Scientist: Which surface of the target does this nanobody cover?

Colleague: A largely helical face of a signal transduction histidine kinase from Thiohalobacter, possibly just one domain of it, where hydrophobic side chains lie among polar and charged ones. The structures and every shift in binding are computed, not measured.

Scientist: The target sequence is MNRPSTNTAVTAEHPHRDVLEAALMYLMTRYTQKPCPGLARGIMHHLQMLLAHPDLADSPVDRSAYESLLNDWGLIAFEHNCPVHAAGAAGQSMH

The starting nanobody is DVQLQASGGGSVQAGGSLRLSCVASQNGGIPIVAGWYRQVPGSQRERVALIGLLNTDYAGSVEGRFTISRDNAKNSIYLQMNNLKPEDSAVYYCRALYDYVYWGQGTQVTVSS

In silico complex, binder last:
Amino acid sequence: MNRPSTNTAVTAEHPHRDVLEAALMYLMTRYTQKPCPGLARGIMHHLQMLLAHPDLADSPVDRSAYESLLNDWGLIAFEHNCPVHAAGAAGQSMH
Amino acid sequence: DVQLQASGGGSVQAGGSLRLSCVASQNGGIPIVAGWYRQVPGSQRERVALIGLLNTDYAGSVEGRFTISRDNAKNSIYLQMNNLKPEDSAVYYCRALYDYVYWGQGTQVTVSS
């Protein structure tokens, strides 16, 4: 067992939960004013960070709420990138 | 960078079944939304089935016959296609949202009457 590596990885700092929640509320408000793909992805990213946040390990009700939001905002972001006629990665073959 | 590899296409008689698989390279997570699309030459690519974290959605033409599923431990997304019809013949593409939306290579499904 290598205890030093474990301690270093576990104690790495991340944004505080309150900062993430405040940013999330701000981004959602901006989205209602001007919907765009970047805001939808930003909202999704903050929800992912909240769900990975250590403070939610002890908050099953809050985790469930954020999972539901991530599901909804994931679909919103996904629909912003609806398929187009271009031969993107799906049609690309390197010969 | 995420790469999606679709497979499982082939030729089958009407009424038959096929199972498509879509395997993701290492990407550090579970896709938030994934799905299958299909395209017939000369037509736009159409959505067939979606799977989110909590729900699924199907195009009306395939509901009751197709089932989308995922195995997060295998980084895989599946489409079980039962009671196949000639109009299901198309190139099938998987699509998944991680940090971005990614597309897989197409896999041909051909259903003969």

Numbering runs sequentially along each chain, without an antibody scheme. Swapped residues are always the nanobody's, and those they touch are the target's.

The first mutant combines Leu54Phe in CDR2 with Leu97Tyr in CDR3. Leu54 rests against Glu67 and Asn71, and Leu97 against Met44, Gly74 and Phe78. What happens?

Colleague: Predicted binding is weaker than for the starting design, our parent sequence for now. No reliable pose emerges, so I can only suggest that one or both rings are too bulky.

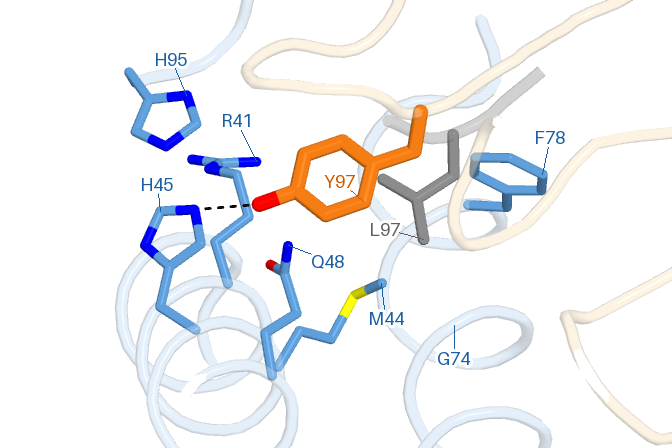
Leu97Tyr near Met44, Gly74 and Phe78, with the old side chain gray, the new one orange and target residues blue. Only one of the repeated predictions is pictured each time, with dashes for its possible hydrogen bonds; some don't hold up in repeat predictions, and the text doesn't count them.

Scientist: What about Ala34Asp in CDR1 with Leu50Trp in CDR2? Ala34 grazes Phe78, and Leu50 packs against it.

Colleague: That mutant comes out behind in the prediction, with its placement uncertain. A charge beside the target's ring could be costly, as could a bulky tryptophan.

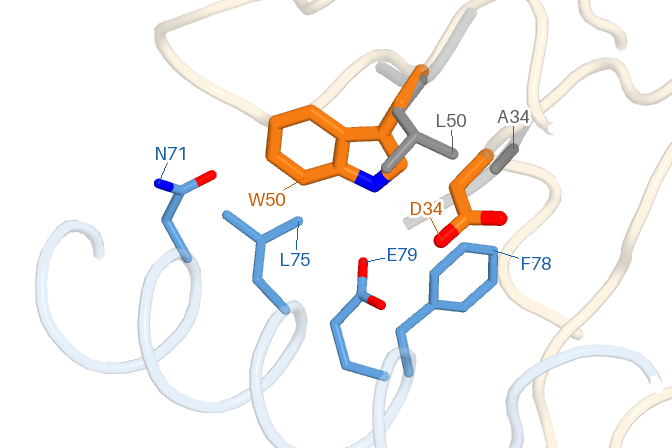
Leu50Trp and Ala34Asp near Leu75 and Phe78, overlaid on the parent's pose.

Scientist: Take Val33Ile, Gly52Pro and Tyr98Asn, one in each CDR. Val33 sits on Gly74 and Phe78, while Gly52 just brushes Asn71, and Tyr98 Met44.

Colleague: Together they are predicted to weaken binding, and the pose is unresolved. Proline may restrict the backbone of CDR2, though any of the three could be responsible.

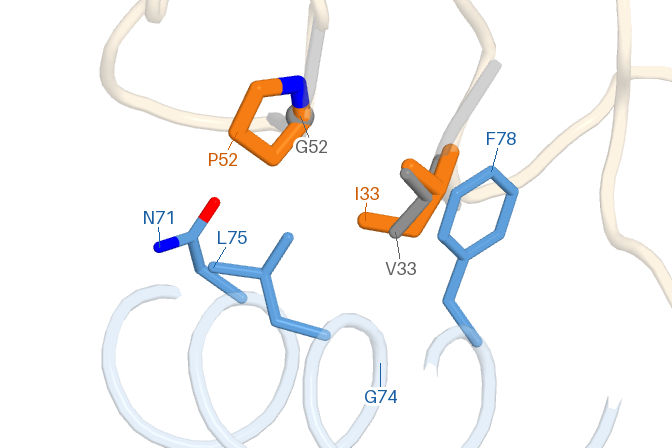
Val33Ile and Gly52Pro near Asn71, Gly74 and Phe78.

Scientist: Suppose Leu97Tyr comes with Asn55Leu and Arg95His. Asn55 in CDR2 skims Asn71. Arg95 in CDR3 hydrogen-bonds to the backbone of Phe78 and Asn81, packing against both and Cys82.

Colleague: Predicted binding is weaker, without a dependable pose. Histidine may be too short for arginine's bonds, and tyrosine may crowd the site Leu97 fills.

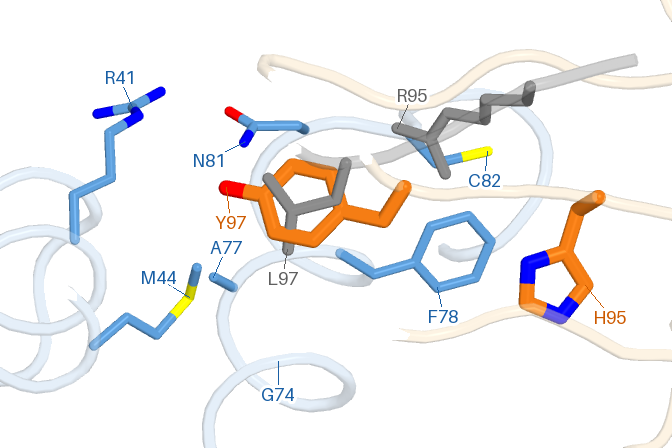
Leu97Tyr and Arg95His near Met44, Phe78 and Asn81.

Scientist: And Gly52Ser with Val101Asn? Gly52 hardly reaches Asn71, and Val101 in CDR3 leans on Phe78 and Asn81.

Colleague: This pair comes out far ahead in the prediction and becomes the parent sequence. Ser52 hydrogen-bonds to Asn71 and packs against Leu75. Asn101 bonds to the backbone of Ala77 while still touching Phe78. Both seem to add a polar anchor with little extra bulk, but I can't divide the credit.

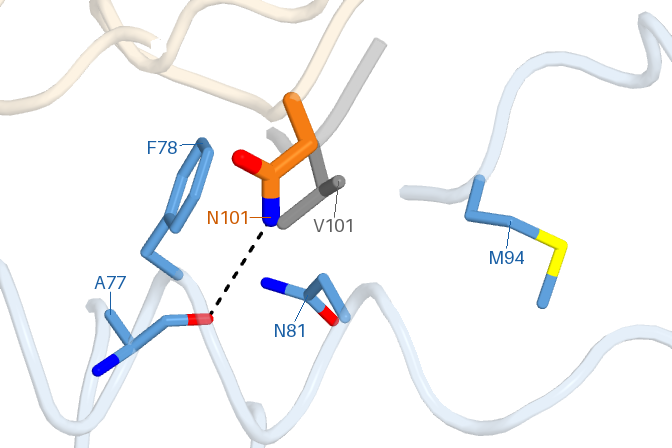
Val101Asn beside Ala77, Phe78 and Asn81.

Scientist: On that new parent, how do Ala34Met, Arg95Ser and Asp99Ile fare? Arg95 now bonds to Phe78's backbone and contacts its residue and Cys82. Ala34 grazes Phe78, and Asp99 in CDR3 grazes Arg41 and Met44.

Colleague: They are predicted to weaken binding greatly, leaving no trustworthy pose. Serine probably cannot span arginine's distance, and methionine may need more room than alanine leaves.

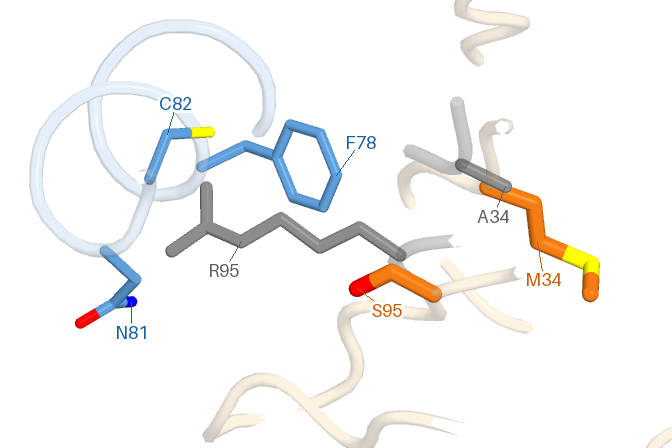
Arg95Ser and Ala34Met near Phe78, Asn81 and Cys82.

Scientist: Consider Ile30Glu, Ser52Ala and Leu54Arg. Ile30 in CDR1 has no lasting contact, Ser52 holds Asn71 and Leu75, and Leu54 packs against Asn71 and bonds to it through the backbone.

Colleague: The mutant comes out behind in the prediction. Arg54 adds a salt bridge to Glu67 and hydrogen bonds to Ser68 and the backbone of Ser64, while Glu30 stays unengaged. Ala52 keeps Leu75 but has no hydroxyl for Asn71, and the nanobody's Leu50 moves from Phe78 to Leu75. Those losses may outweigh arginine's gains.

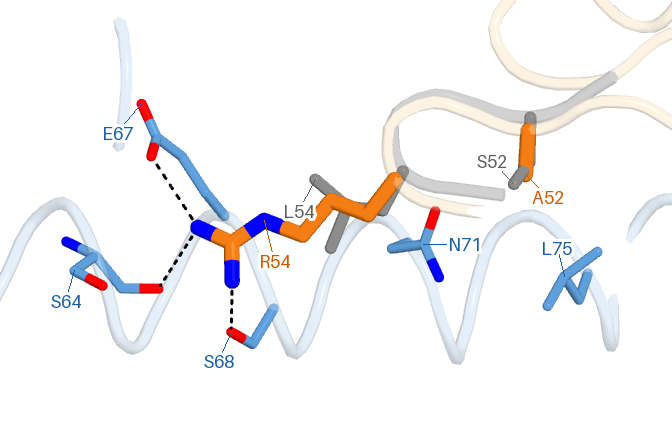
Leu54Arg and Ser52Ala near Ser64, Glu67, Ser68 and Asn71.

Scientist: What of Asn55Trp with Arg95Thr? In this parent Asn55 hydrogen-bonds to Asn71, and Arg95 to Phe78's backbone.

Colleague: Predicted binding is much weaker, and no pose is convincing. Both bonds are plausibly lost, since tryptophan is so large and threonine so short.

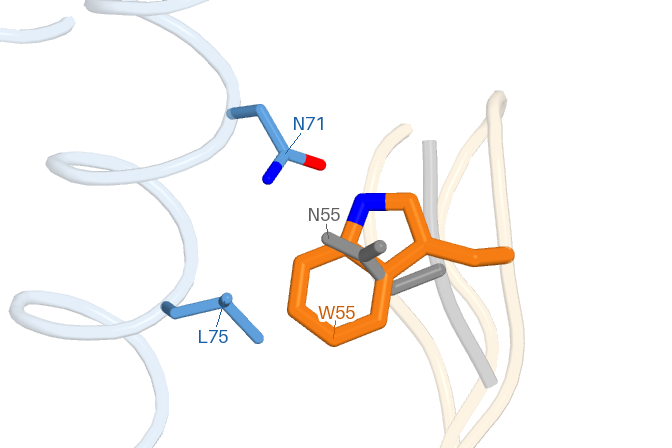
Asn55Trp near Asn71 and Leu75, overlaid on the parent's pose.

Scientist: Then Val33Asn with Leu53Pro? Val33 covers Gly74, Leu75 and Phe78. Leu53 in CDR2 lies against Leu70 and Asn71, with a backbone bond to the latter.

Colleague: These fall far behind in the prediction, with no settled placement. Asparagine would bring a polar group onto a greasy patch, and proline, lacking a backbone NH, could disrupt the loop's bonding.

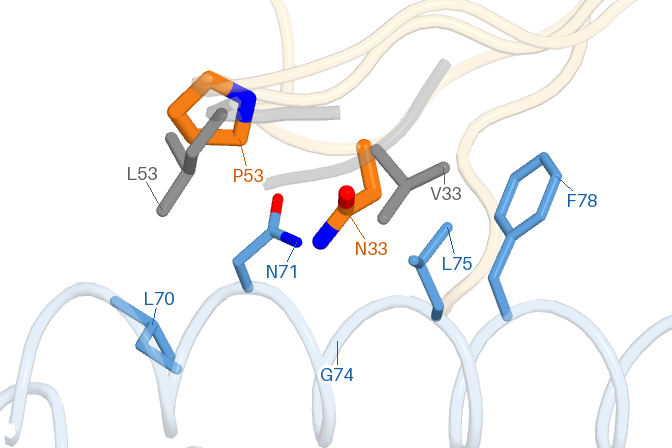
Val33Asn and Leu53Pro near Leu70, Asn71 and Phe78, overlaid on the parent's pose.

Scientist: How about Pro31Ile, Leu54Lys and Arg95Lys? Pro31 in CDR1 makes no steady contact, Leu54 meets Asn71, and Arg95 meets Phe78 and Cys82.

Colleague: Predicted binding is stronger, so all three enter the parent sequence. Lys54 keeps Asn71 and adds a hydrogen bond to Ser68. Lys95 lets go of Cys82 but preserves the bond to Phe78's backbone. Ile31 stays clear of the target, and the nanobody's Leu50 picks up Leu75. Lysine's long arm and polar tip may suit both sites, though no swap is isolated.

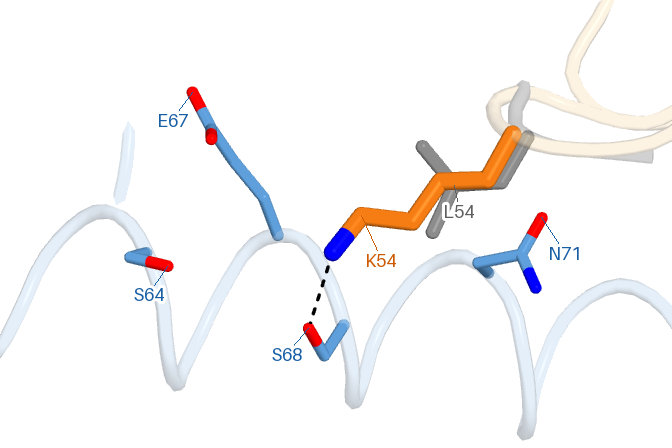
Leu54Lys beside Glu67, Ser68 and Asn71.

Scientist: From there, what do Lys54Arg, Lys95His and Leu97Phe do? The lysines bond to Ser68, Asn71 and Phe78, and Leu97 nestles among Met44, Gly74, Ala77 and Phe78.

Colleague: They are predicted to weaken binding sharply, and the nanobody shifts. Arg54 trades Ser68 for Ser64 and a salt bridge to Glu67. His95 touches Phe78 and Pro83 without the backbone bond, and Phe97 loses Gly74. The salt bridge from framework Arg47 to the target's Glu79 also goes. The new contacts apparently cannot make up for the lost anchors.

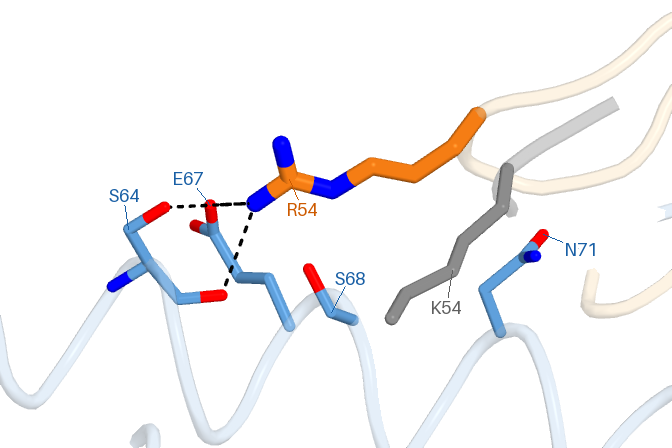
Lys54Arg near Ser64, Glu67 and Ser68, with the parent overlaid on the new pose.

Scientist: Within CDR3, take Leu97Ile, Tyr98Leu and Tyr100Asp. Leu97 occupies that same site, Tyr98 brushes Met44, and Tyr100 rests on Arg41.

Colleague: This mutant comes out ahead in the prediction and takes over as the parent sequence. Asp100 forms a salt bridge with Arg41, and that charge pairing is the likeliest contributor. Ile97 keeps Met44, Ala77 and Phe78 but not Gly74, while Leu98 remains marginal. Elsewhere, the nanobody's Ile32 gains Met44 and its Asn55 loses the bond to Asn71.

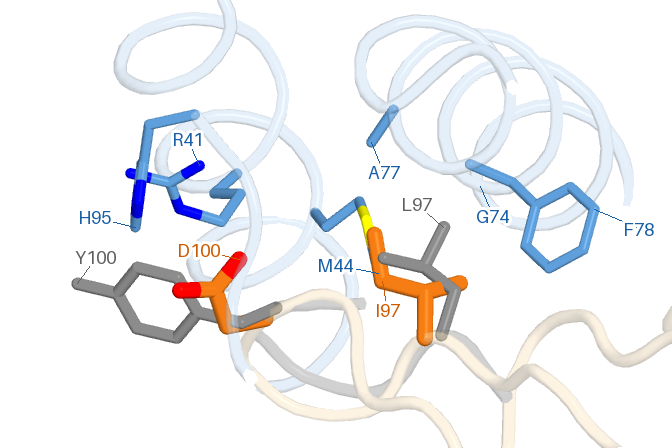
Leu97Ile and Tyr100Asp near Arg41, Met44 and Phe78, with the earlier parent overlaid on the new pose.

Scientist: What about Gly35Trp, Leu50Arg and Asn101Lys? Gly35 in CDR1 skims Phe78, Leu50 covers Leu75 and Phe78, and Asn101 bonds to Ala77's backbone and touches Phe78.

Colleague: Predicted binding is far weaker, and the pose is undetermined. A large ring and two positive charges around the hydrophobic Phe78 may simply not fit.

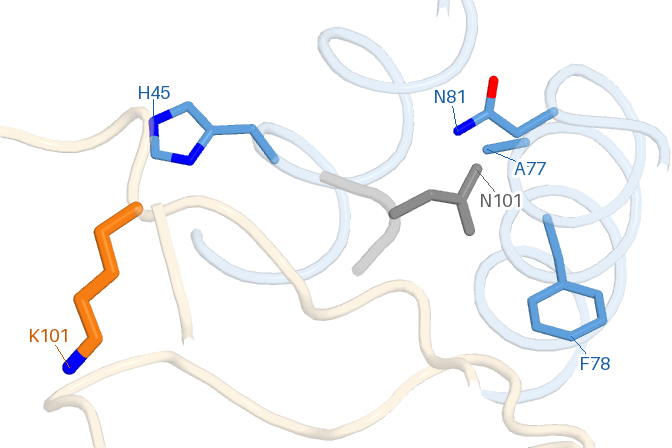
Asn101Lys near Ala77, Phe78 and Asn81, overlaid on the parent's pose.

Scientist: And Ile32Tyr, Leu50Met and Lys95Gly? Ile32 in CDR1 packs against Met44 and Leu70, Leu50 against Leu75 and Phe78, and Lys95 bonds to Phe78's backbone.

Colleague: The prediction puts this mutant well behind, in an altered pose. Met50 keeps its partners and adds Gly74, but Tyr32 touches Gln48 instead of its hydrophobic neighbors, and Gly95 scarcely reaches Phe78. The nanobody's Leu53 also loses its bond to Asn71. I suspect the swaps at 32 and 95 unseat the loops.

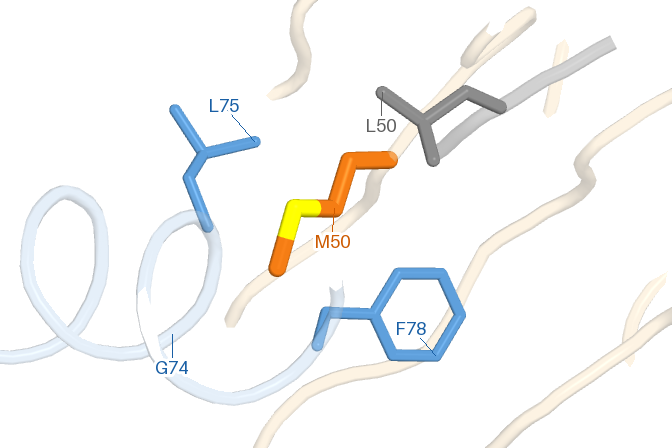
Leu50Met beside Gly74, Leu75 and Phe78.

Scientist: Suppose we pair Ala96Ile with Asp100Ser. Ala96 in CDR3 grazes Phe78, and Asp100 has its salt bridge to Arg41.

Colleague: That is predicted to weaken binding. Ile96 still only grazes Phe78, whereas Ser100 loses the bridge and nearly all contact with Arg41. This supports a role for the negative charge, although isoleucine could carry its own cost.

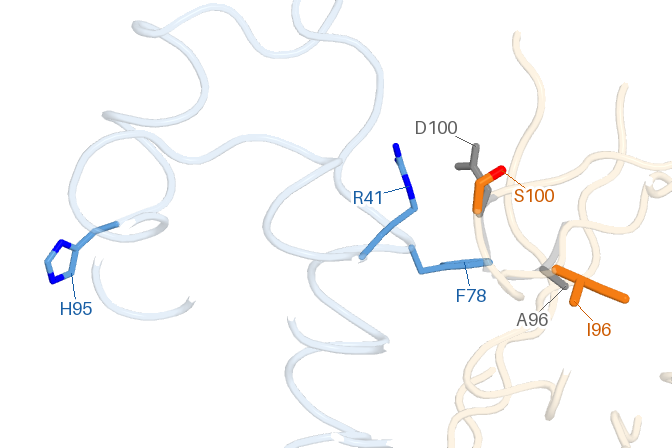
Asp100Ser and Ala96Ile near Arg41 and Phe78.

Scientist: What if Asp100Ser comes with Ala96Leu and Asp99Gln? Ala96 lightly touches Phe78, and Asp99 lightly touches Arg41.

Colleague: Predicted binding is much weaker, with no credible pose. Removing both acids near Arg41 may compound the loss, or leucine may distort the loop.

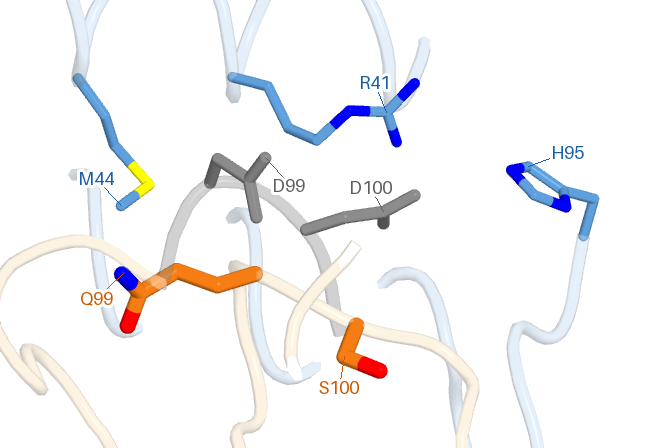
Asp100Ser and Asp99Gln near Arg41 and Met44, overlaid on the parent's pose.

Scientist: How does Ser52Tyr with Asp100Glu fare? Ser52 bonds to Asn71 beside Leu75, and Asp100 pairs with Arg41.

Colleague: It comes out far behind in the prediction and cannot be placed reliably. Glutamate keeps the charge, so my suspicion falls on tyrosine crowding a space that suits serine.

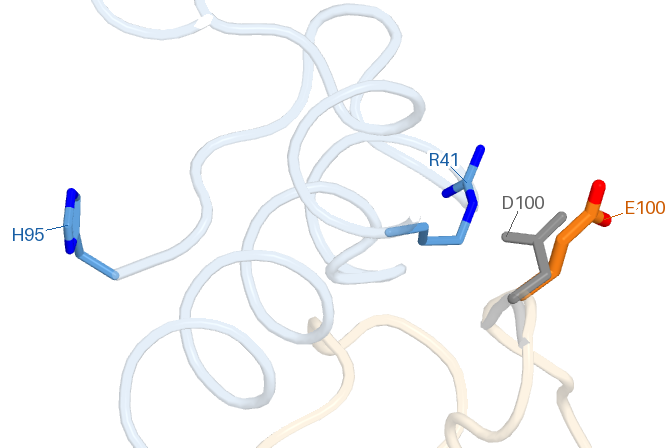
Asp100Glu near the target's Arg41 and His95.

Scientist: Take Leu50Ile, Ser52Leu and Lys95Arg. Leu50 contacts Leu75 and Phe78, Ser52 bonds to Asn71, and Lys95 to Phe78's backbone.

Colleague: Binding is predicted to weaken greatly, and the pose is unclear. Earlier parents accommodate Arg95, so the likelier causes are leucine's bulk and missing hydroxyl at 52, or isoleucine's different branching at 50.

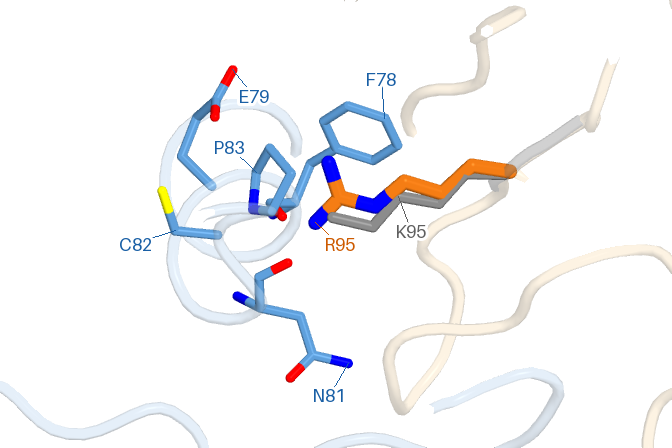
Lys95Arg near Phe78, Asn81 and Cys82, overlaid on the parent's pose.

Scientist: And Gly28Asn with Ile30Arg in CDR1? Gly28 has no regular contact, and Ile30 now just brushes Gln48.

Colleague: Predicted binding is essentially unchanged, so the parent sequence stays. The pose shifts, but Asn28 remains unengaged and Arg30 only skims Gln48, Glu67 and Leu70. These positions seem peripheral.

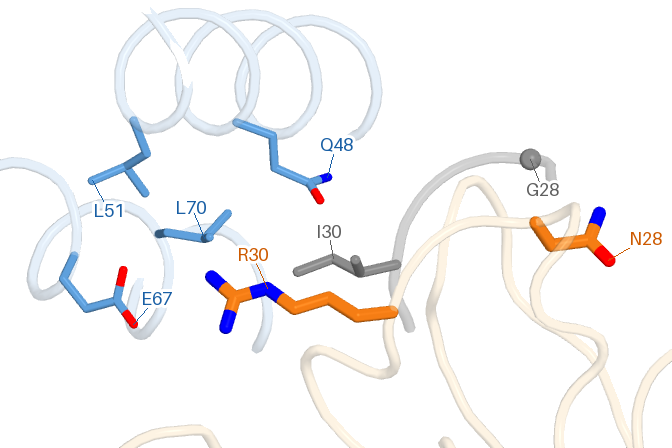
Ile30Arg and Gly28Asn near Gln48, Glu67 and Leu70.

Scientist: Which design is best overall?

Colleague: The one carrying Pro31Ile, Gly52Ser, Leu54Lys, Arg95Lys, Leu97Ile, Tyr98Leu, Tyr100Asp and Val101Asn. Its predicted binding is far stronger than the starting design's, and its interface is modelled with confidence.

Its sequence is DVQLQASGGGSVQAGGSLRLSCVASQNGGIIIVAGWYRQVPGSQRERVALISLKNTDYAGSVEGRFTISRDNAKNSIYLQMNNLKPEDSAVYYCKAILDDNYWGQGTQVTVSS

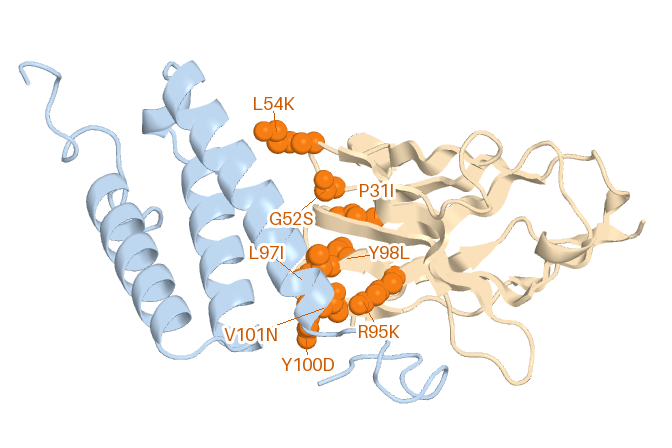
The final complex, with the target pale blue, the nanobody pale orange and side chains that differ from the start as orange spheres.

Scientist: So what does this target want from a binder?

Colleague: The predictions favor aliphatic side chains at nanobody positions 32, 33, 50, 53 and 97, covering the target's Met44, Leu70, Leu75 and Phe78, with framework Tyr37 also against Phe78. Around that core they favor polar groups of suitable reach: a small serine at 52 for Asn71, lysine at 54 for Ser68, lysine or arginine at 95 for Phe78's backbone, and asparagine at 101 for Ala77's backbone. Opposite charges flank it, with Asp100 meeting the target's Arg41 and Arg47 meeting its Glu79.

They disfavor bulk at 52, rings at 97, short side chains at 95, proline at 52 or 53, charges pushed into the hydrophobic core, and loss of the acid at 100. Extra contacts, like those of Arg54, don't guarantee stronger predicted binding. Since every mutant combines swaps, each of these preferences remains an inference.